User: My target is TsaE from Zoogloea, a tRNA threonylcarbamoyladenosine biosynthesis protein.

Target sequence: MHLLDESATLSIGERLAKALPDRLTIHLIGDLGAGKTTLCRGLLRGLGYLGKVKSPTYTLVEPYKDSRIVVYHFDFYRFTDANEFLEAGLDEYFEGSGIRLVEWPERAQPFLPEADLEIRLQIDSGGGRTLTLLPLSPEGRKCLQNLDSS

Starting minibinder, 76 residues: GKAAIRAEIRRNREKVERIQKVDRKILKKLLKAHREAGEGEKARVQAQIDKAVMSLRRKVGPIFARIRALRVRLAQ

Computed backbone of the complex, before any changes:
């Protein structure tokens, strides 16, 4: 799907929030500036979070507990060694309920838990974005079906 | 049909999860040992970590490739 601007990316995030189950892991794939954090901001807004949202590049994870569903936002952009995922105990955040939003997931492989949904944002030559949603589990497929019917 | 392809993807994802769960525990212990090792021992412990990571990649890599191939078939 094509996204004209930042407002379109926020809007898709807000729609996605309405489609979420109580537990889902989402991998966000795209270059710097592709809109991954903007999508996360839209999603958190849709869940009722009203504060600032920025990618946790230095802290690795930012929990959001004052939204309708607990959200854990990860950013592995600064990883030089995937072992950092285990050293920081981040695998433990993938247990139980809640939503996991993972930026730069490839940098934590092979340790990173499997996603239910993969979201790819690609910068188009004309200045917009192409968004691709790939369901990877029954939960991801149901989430995408709910999104498409909203 | 597509239901059979989805079932095979699920089985392969479950296999990856089982392998990762076991090997993460092993690697957490090795990473702890590396933090606690004296400078003369860090290189030896790092070699153990490297071997464990390569073992994990060797086990899950072909499964990831299989899942990718199945997803291509599912999209058709």
């Amino acid at each position: 799907m094509h996204l004209l601007d930042e407002s379109a990316t926020l809007s898709i995030g807000e729609r996605l929030a309405k489609a979420l189950p109580d537990r889902l892991t989402i991998h966000l794939i795209g270059d710097l500036g592709a809109g991954k954090t903007t999508l996360c901001r839209g999603l958190l807004r849709g869940l009722g979070y009203l504060g600032k949202v920025k990618s946790p590049t230095y802290t690795l994870v930012e929990p959001y507990k004052d939204s309708r569903i607990v959200v854990y936002h990860f950013d592995f952009y600064r990883f030089t060694d995937a072992n950092e995922f285990l050293e920081a105990g981040l695998d433990e955040y993938f247990e139980g309920s809640g939503i996991r939003l993972v930026e730069w997931p490839e940098r934590a492989q092979p340790f990173l838990p499997e996603a239910d949904l993969e979201i790819r944002l690609q910068i188009d030559s004309g200045g917009g974005r192409t968004l691709t949603l790939l369901p990877l589990s029954p939960e991801g497929r149901k989430c995408l079906q709910n999104l498409d019917s909203s | 049909g597509k239901a059979a392809i989805r079932a095979e993807i699920r089985r392969n994802r479950e296999k990856v999860e089982r392998i990762q769960k076991v090997d993460r525990k092993i690697l957490k212990k090795l990473l702890k040992a590396h933090r606690e090792a004296g400078e003369g021992e860090k290189a030896r412990v790092q070699a153990q970590i490297d071997k464990a990571v390569m073992s994990l990649r060797r086990k899950v890599g072909p499964i990831f490739a299989r899942i990718r191939a199945l997803r291509v078939r599912l999209a058709q």

Where does the binder sit?

Reply: Its two helices lie across the target loop around Pro110, Phe111 and Glu114, reaching Leu86 on one side and Leu136 and Arg141 on the other. All structures and effects on binding here are computed predictions, not measurements.

User: Binder Lys28 forms salt bridges with target Asp91 and Glu92, and binder Leu56 rests on target Pro110 and Phe111. Does p.Lys28Phe with p.Leu56Trp give the target a stronger partner?

Reply: No, a far weaker one is predicted, with no reliable placement on the target. Lost charge pairing or added bulk could be responsible. The starting sequence remains the working design.

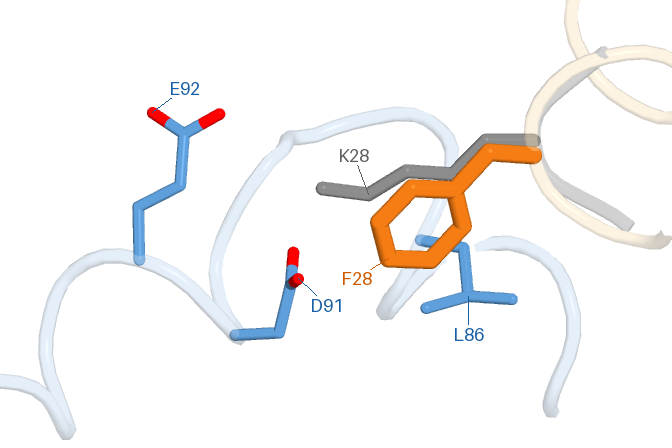
Close-up of p.Lys28Phe overlaid on the earlier pose, with the old side chain gray, the new one orange, and target Leu86, Asp91 and Glu92 blue. Throughout, dashed lines are the polar contacts of just the one model drawn; the text follows the consensus of the predictions, so the two can differ.

User: Does p.Leu56Lys alone, replacing that leucine on target Pro110 and Phe111, weaken binding?

Reply: Yes, predicted binding falls sharply, and no convincing complex forms. A charged side chain probably suits those nonpolar rings poorly.

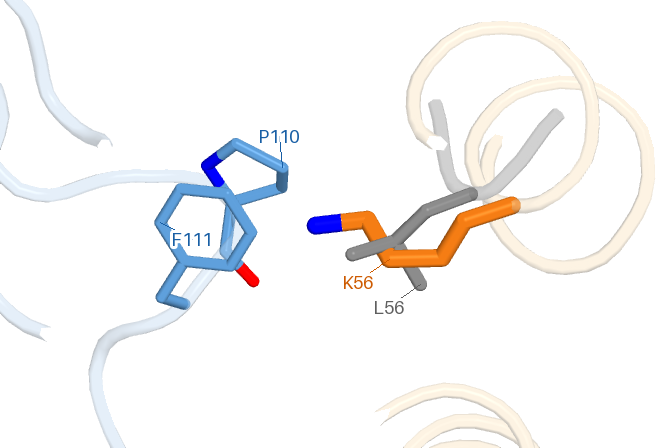
The p.Leu56Lys mutant overlaid on the earlier pose, beside target Pro110 and Phe111.

User: Binder Ala4 has no steady contact, while binder Arg6 lies against the like-charged target Arg141. How would you categorise p.Ala4Glu with p.Arg6Phe?

Reply: Affinity-neutral in the prediction, so neither is kept. Binder Phe6 meets target Pro135 and Arg141, but binder Arg13 loses its salt bridge to target Glu114. A gain and a loss may cancel.

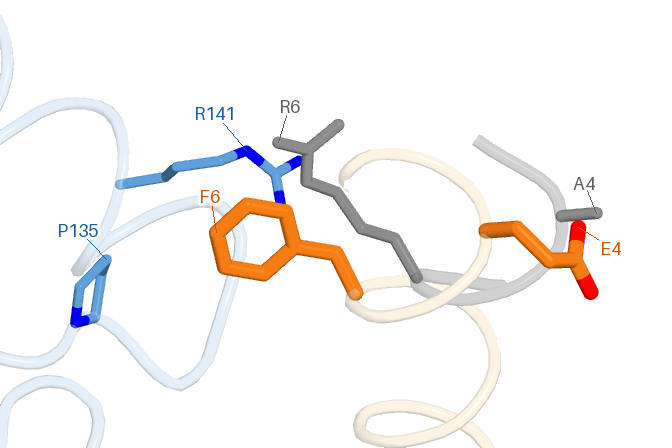
Substitutions p.Arg6Phe and p.Ala4Glu, with target Pro135 and Arg141.

User: Binder Gln20 hydrogen-bonds to the target backbone at Pro110 and Leu112. Characterise the outcome of p.Gln20Val.

Reply: Modelled binding is greatly impaired. The mutant has no dependable pose, plausibly because valine's side chain cannot make those hydrogen bonds.

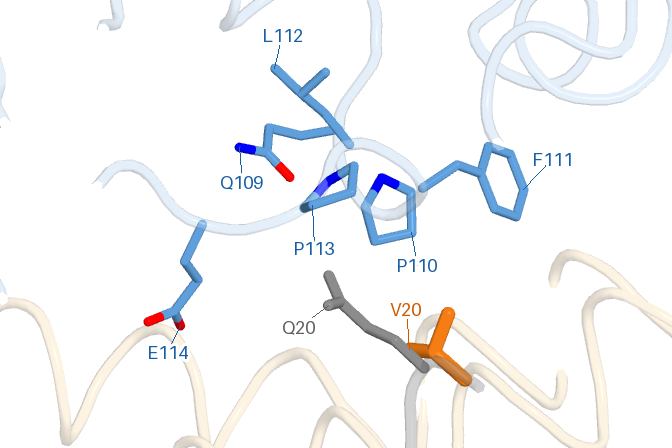
Substitution p.Gln20Val beside the target loop from Gln109 to Glu114.

User: Binder Arg71 leans on target Leu136. Is binding preserved, improved or reduced following p.Arg71Lys?

Reply: Greatly improved, by prediction, and this becomes the working design. Binder Lys71 forms a salt bridge with target Glu118 and lies along target Leu134 and Leu136. The shorter side chain seems to place its charge better. Elsewhere, binder Arg13 switches its salt bridge from target Glu114 to Asp116, and binder Leu27 and Phe64 gain contacts with target Leu86 and Pro110, respectively.

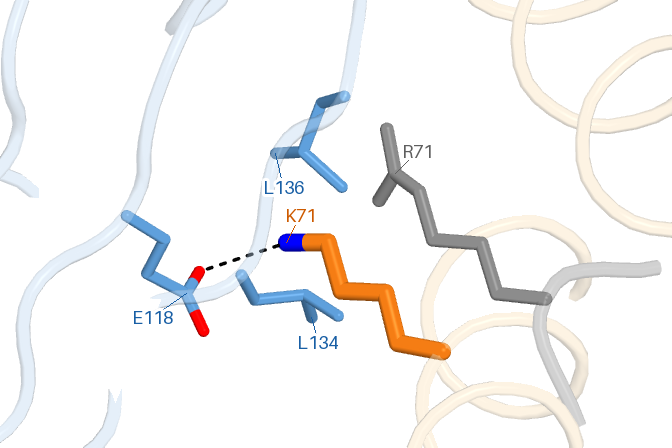
Substitution p.Arg71Lys with target Glu118, Leu134 and Leu136.

User: I'm deciding whether to order p.Gln20Arg, which replaces the glutamine bonded to target Pro110 and Leu112. Does it bind better or worse than the working design?

Reply: Worse; predicted binding drops. Binder Arg20 keeps the bond to target Leu112, touches Phe111 and pairs with Glu114, but loses the bond to Pro110. Binder Arg24 also loses its hydrogen bond to target Phe111, and binder Arg13 its bridge to target Asp116. Arginine may be too long to fit without disturbing its neighbours.

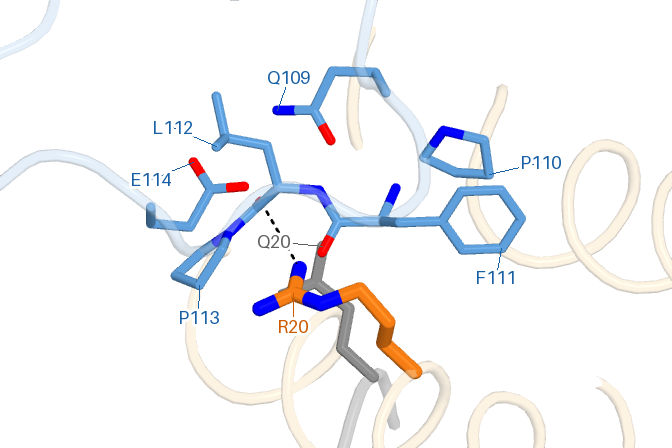
Substitution p.Gln20Arg with target residues Gln109 through Glu114.

User: Binder Arg13 touches target Glu114 and Leu136, bonds to the Ala115 backbone and pairs with Asp116. Could you check whether p.Arg13Glu makes a stronger partner?

Reply: It makes a much weaker one in the prediction, without a trustworthy pose. Glutamate is probably repelled by the acidic target residues around it.

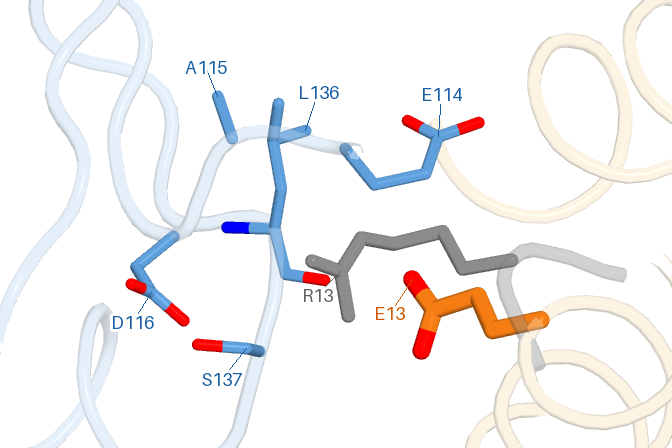
Substitution p.Arg13Glu near target Glu114, Ala115, Asp116 and Leu136.

User: Binder Leu31 sits against target Leu86 and Glu87. Does p.Leu31Ile weaken binding?

Reply: Yes, it is expected to. Isoleucine reaches the same residues, but binder Lys28 loses contact with target Leu86. Branching nearer the backbone may alter the local fit.

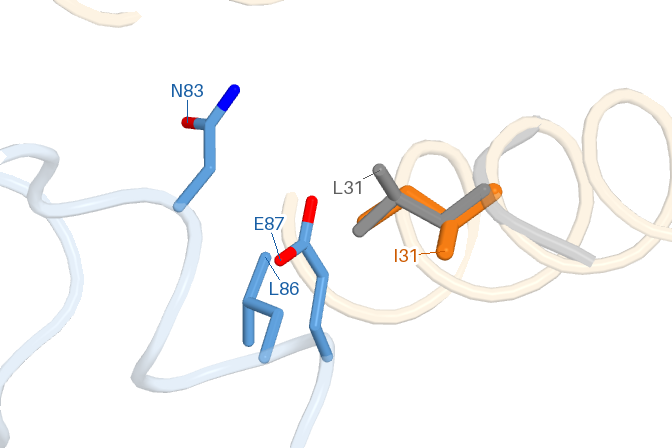
Substitution p.Leu31Ile with target Asn83, Leu86 and Glu87.

User: Binder Leu56 contacts target Pro110 and Phe111, and binder Phe64 contacts target Gln109 and Pro110. Categorise p.Leu56Phe with p.Phe64Met.

Reply: Affinity-reducing, as modelled. Binder Phe56 keeps the leucine's partners, while Met64 retains only target Pro110, which binder Val60 now also touches. Binder Arg13 comes off target Leu136. The larger ring may shift the helices, but this mutant cannot separate the two substitutions.

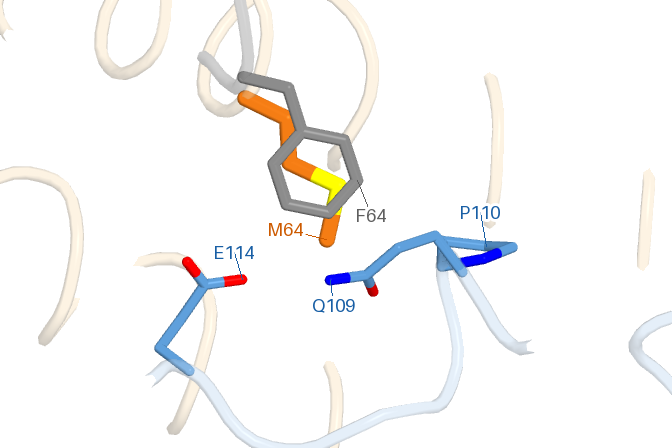
Substitution p.Phe64Met with target Gln109, Pro110 and Glu114.

User: Binder Arg6 still lies against target Arg141. Characterise the outcome of p.Arg6Phe alone.

Reply: Predicted binding improves, and the substitution joins the working design. Binder Phe6 settles against target Leu136, Ser137 and Arg141, probably replacing charge repulsion with a broad packing surface. The earlier, neutral mutant also carried binder Glu4 and Arg71, so either difference could have masked the benefit.

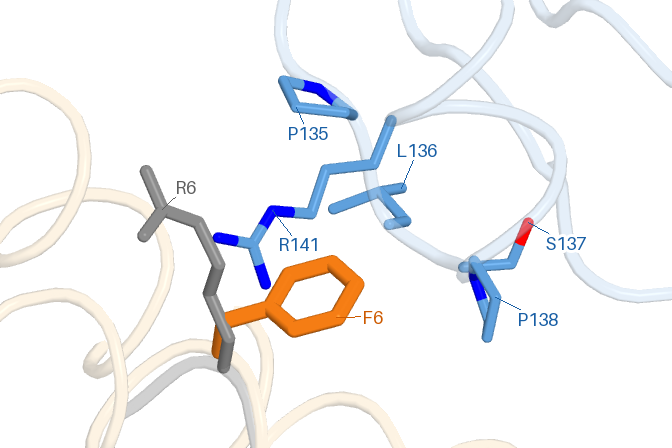
Substitution p.Arg6Phe with target Pro135 through Pro138 and Arg141.

User: Binder Arg10 touches target Pro138, and binder Phe64 touches target Gln109 and Pro110. Is binding preserved, improved or reduced following p.Arg10Val with p.Phe64Met?

Reply: Improved in the prediction, and both are carried forward. Binder Val10 fits against target Ser137 and Pro138, binder Arg13 gains contact with target Ser137, and binder Met64 only grazes the target. Compact valine may suit this loop, but neither substitution is tested alone, so the credit stays with the pair.

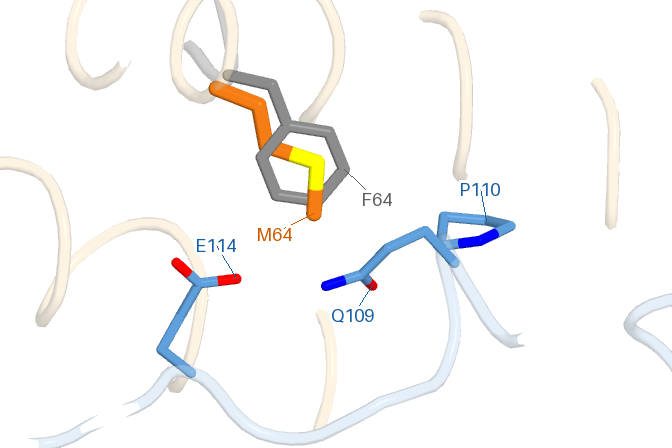
Substitution p.Phe64Met beside target Gln109, Pro110 and Glu114.

User: Binder Leu27 lies against target Leu86 and Phe111. If I order p.Leu27Ala, should I expect better or worse binding than the working design?

Reply: Far worse; computed binding drops steeply. Binder Ala27 loses both partners and merely brushes target Thr59, while binder Arg13 leaves target Ser137. A methyl group is probably too small to cover this hydrophobic patch.

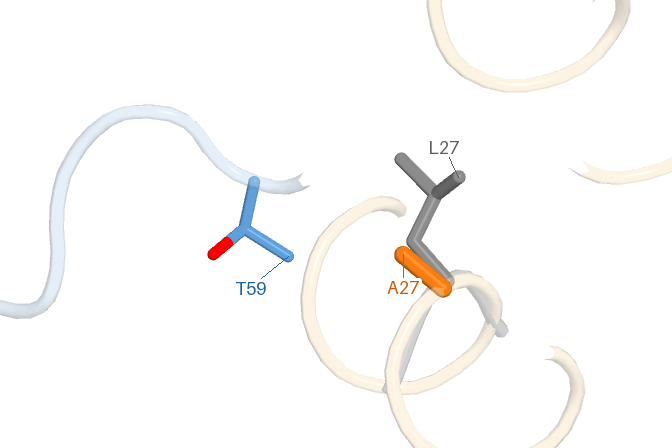
Substitution p.Leu27Ala near target Thr59, with the old binder overlaid on the new pose.

User: Does p.Leu31Lys, replacing the leucine on target Leu86 and Glu87, give the target a stronger partner?

Reply: No, a weaker one is predicted. Binder Lys31 touches target Leu86 but makes no salt bridge with Glu87. Binder Val10 and Lys28 also lose packing against target Ser137 and Asp91, respectively. Together with the isoleucine result, this suggests that leucine's shape matters more here than a complementary charge.

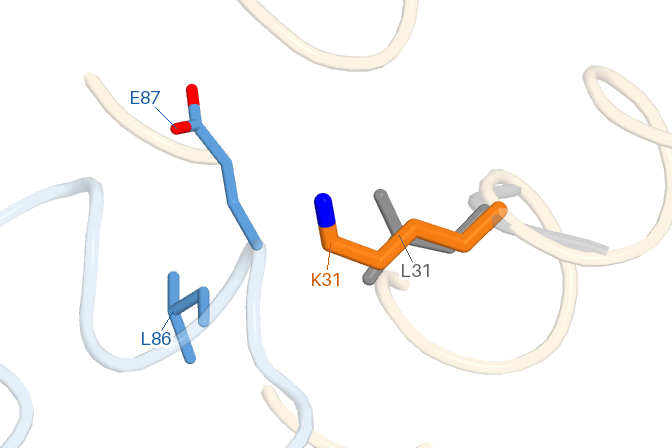
Substitution p.Leu31Lys near target Leu86 and Glu87, with the old binder overlaid on the new pose.

User: Binder Arg13 bonds to the target backbone at Glu114 and Ala115, pairs with Asp116 and touches Leu136 and Ser137. Binder Lys71 pairs with target Glu118 and lies on Leu134 and Leu136. Does p.Arg13Ile with p.Lys71Thr weaken binding?

Reply: Yes, modelled binding weakens. Binder Ile13 still touches target Glu114 and Leu136, while binder Thr71 scarcely reaches the two leucines. Losing the salt bridges and backbone bonds is the likely cost, though each substitution's share is unknown.

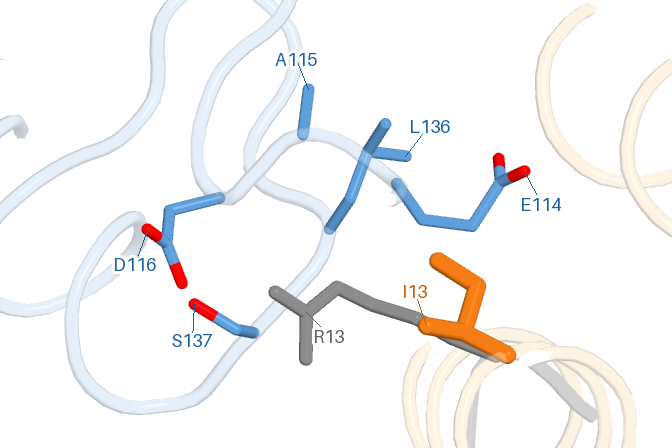
Substitution p.Arg13Ile with target Glu114, Ala115, Asp116 and Leu136.

User: Binder Glu17 touches target Glu114, and binder Leu56 covers target Pro110 and Phe111. Categorise p.Glu17Ala with p.Leu56Arg.

Reply: Strongly affinity-reducing, by prediction. Binder Ala17 has no lasting contact, and Arg56 keeps only target Phe111. Binder Arg24 trades its bond to the target Phe111 backbone for a salt bridge with Asp91, and binder Val10 and Arg13 leave target Ser137. Charge at binder position 56 is a plausible cause, given the lysine mutant, but the alanine may contribute.

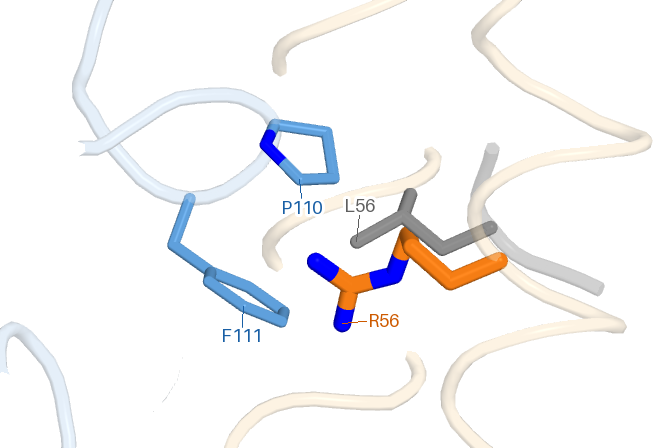
Substitution p.Leu56Arg with target Pro110 and Phe111.

User: In the present working design, binder Arg13 spans target Glu114 to Asp116, along with Leu136 and Ser137. Characterise the outcome of p.Arg13Glu in this setting.

Reply: Predicted binding is again severely impaired, with no credible docked arrangement. The substitutions adopted since apparently cannot offset a negative charge facing this acidic loop.

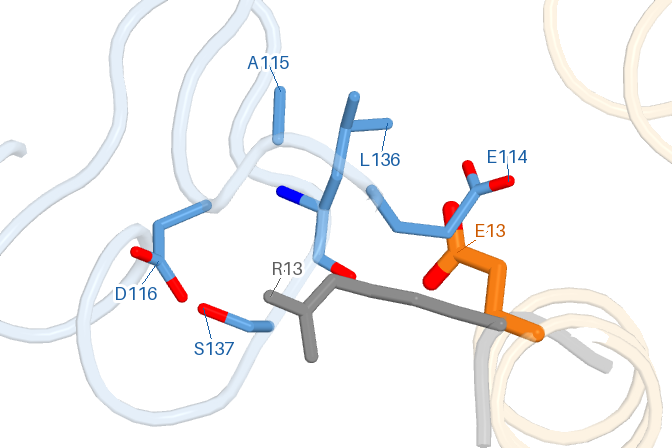
Substitution p.Arg13Glu with target Glu114 through Asp116, Leu136 and Ser137.

User: Binder Phe6 now contacts target Pro135, Leu136, Ser137 and Arg141. Is binding preserved, improved or reduced following p.Phe6Ile?

Reply: Reduced, as computed. Binder Ile6 only skims target Pro135, and binder Arg13 loses contact with target Ser137. Being nonpolar seems insufficient here without the ring's reach.

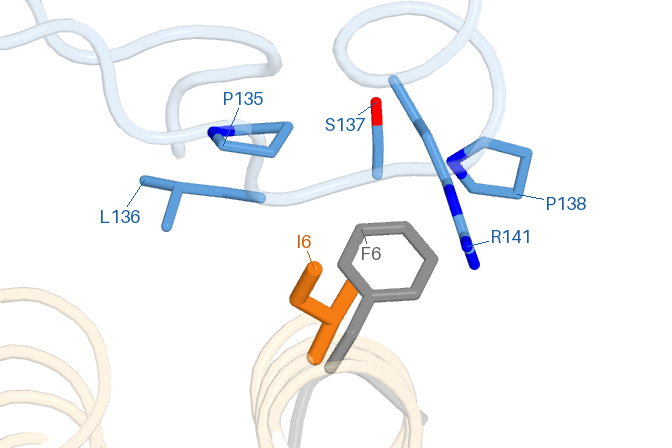
Substitution p.Phe6Ile with target Pro135 through Pro138 and Arg141.

User: Binder Val45 makes no consistent target contact. I'm considering ordering p.Val45Ile. Does it bind better or worse?

Reply: Neither; predicted binding is about the same. Isoleucine makes no consistent contact either, which probably explains the result. The working design keeps valine.

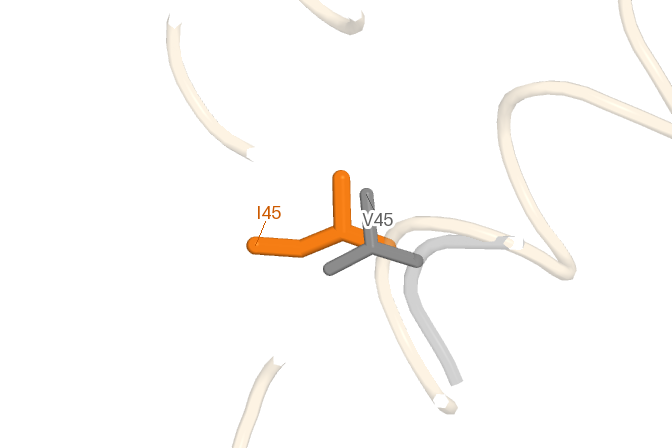
Substitution p.Val45Ile, with no target residue close enough to draw.

User: Which design ranks best overall?

Reply: The one carrying p.Arg6Phe, p.Arg10Val, p.Phe64Met and p.Arg71Lys. Its interface is confidently modelled, and its predicted binding is far better than that of the starting design.

Its sequence: GKAAIFAEIVRNREKVERIQKVDRKILKKLLKAHREAGEGEKARVQAQIDKAVMSLRRKVGPIMARIRALKVRLAQ

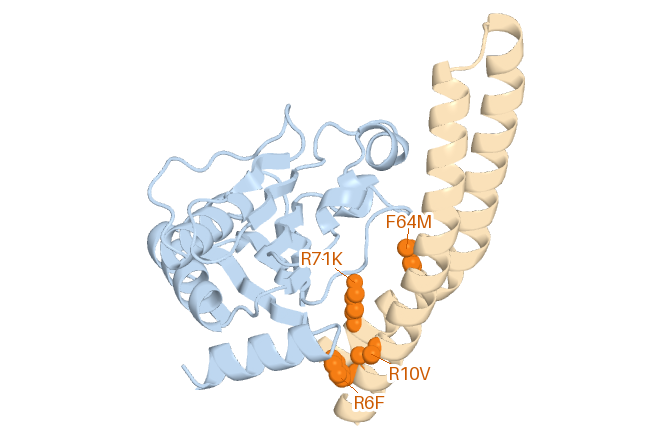
The whole final complex, with the target pale blue, the binder pale orange and side chains that differ from the start as orange spheres.

User: What does this target want from a binder?

Reply: The predictions favor precisely placed polar groups: binder Arg13 at the acidic target loop from Glu114 to Asp116, binder Gln20 bonding to the target backbone at Pro110 and Leu112, and lysine rather than arginine at binder position 71, beside target Glu118. Binder Arg24 bonds to the target Phe111 backbone and binder Lys28 pairs with target Asp91 and Glu92, though neither is tested alone.

Around these, they favor leucines at binder positions 27, 31 and 56 to cover target Leu86, Pro110 and Phe111, and phenylalanine at binder position 6 beside target Arg141. Binder Val10 and Met64 are supported only as a pair.

They disfavor a negative charge at binder position 13, a positive charge at 56, valine or arginine at 20, smaller side chains at 6 and 27, and even a modest change of shape at 31.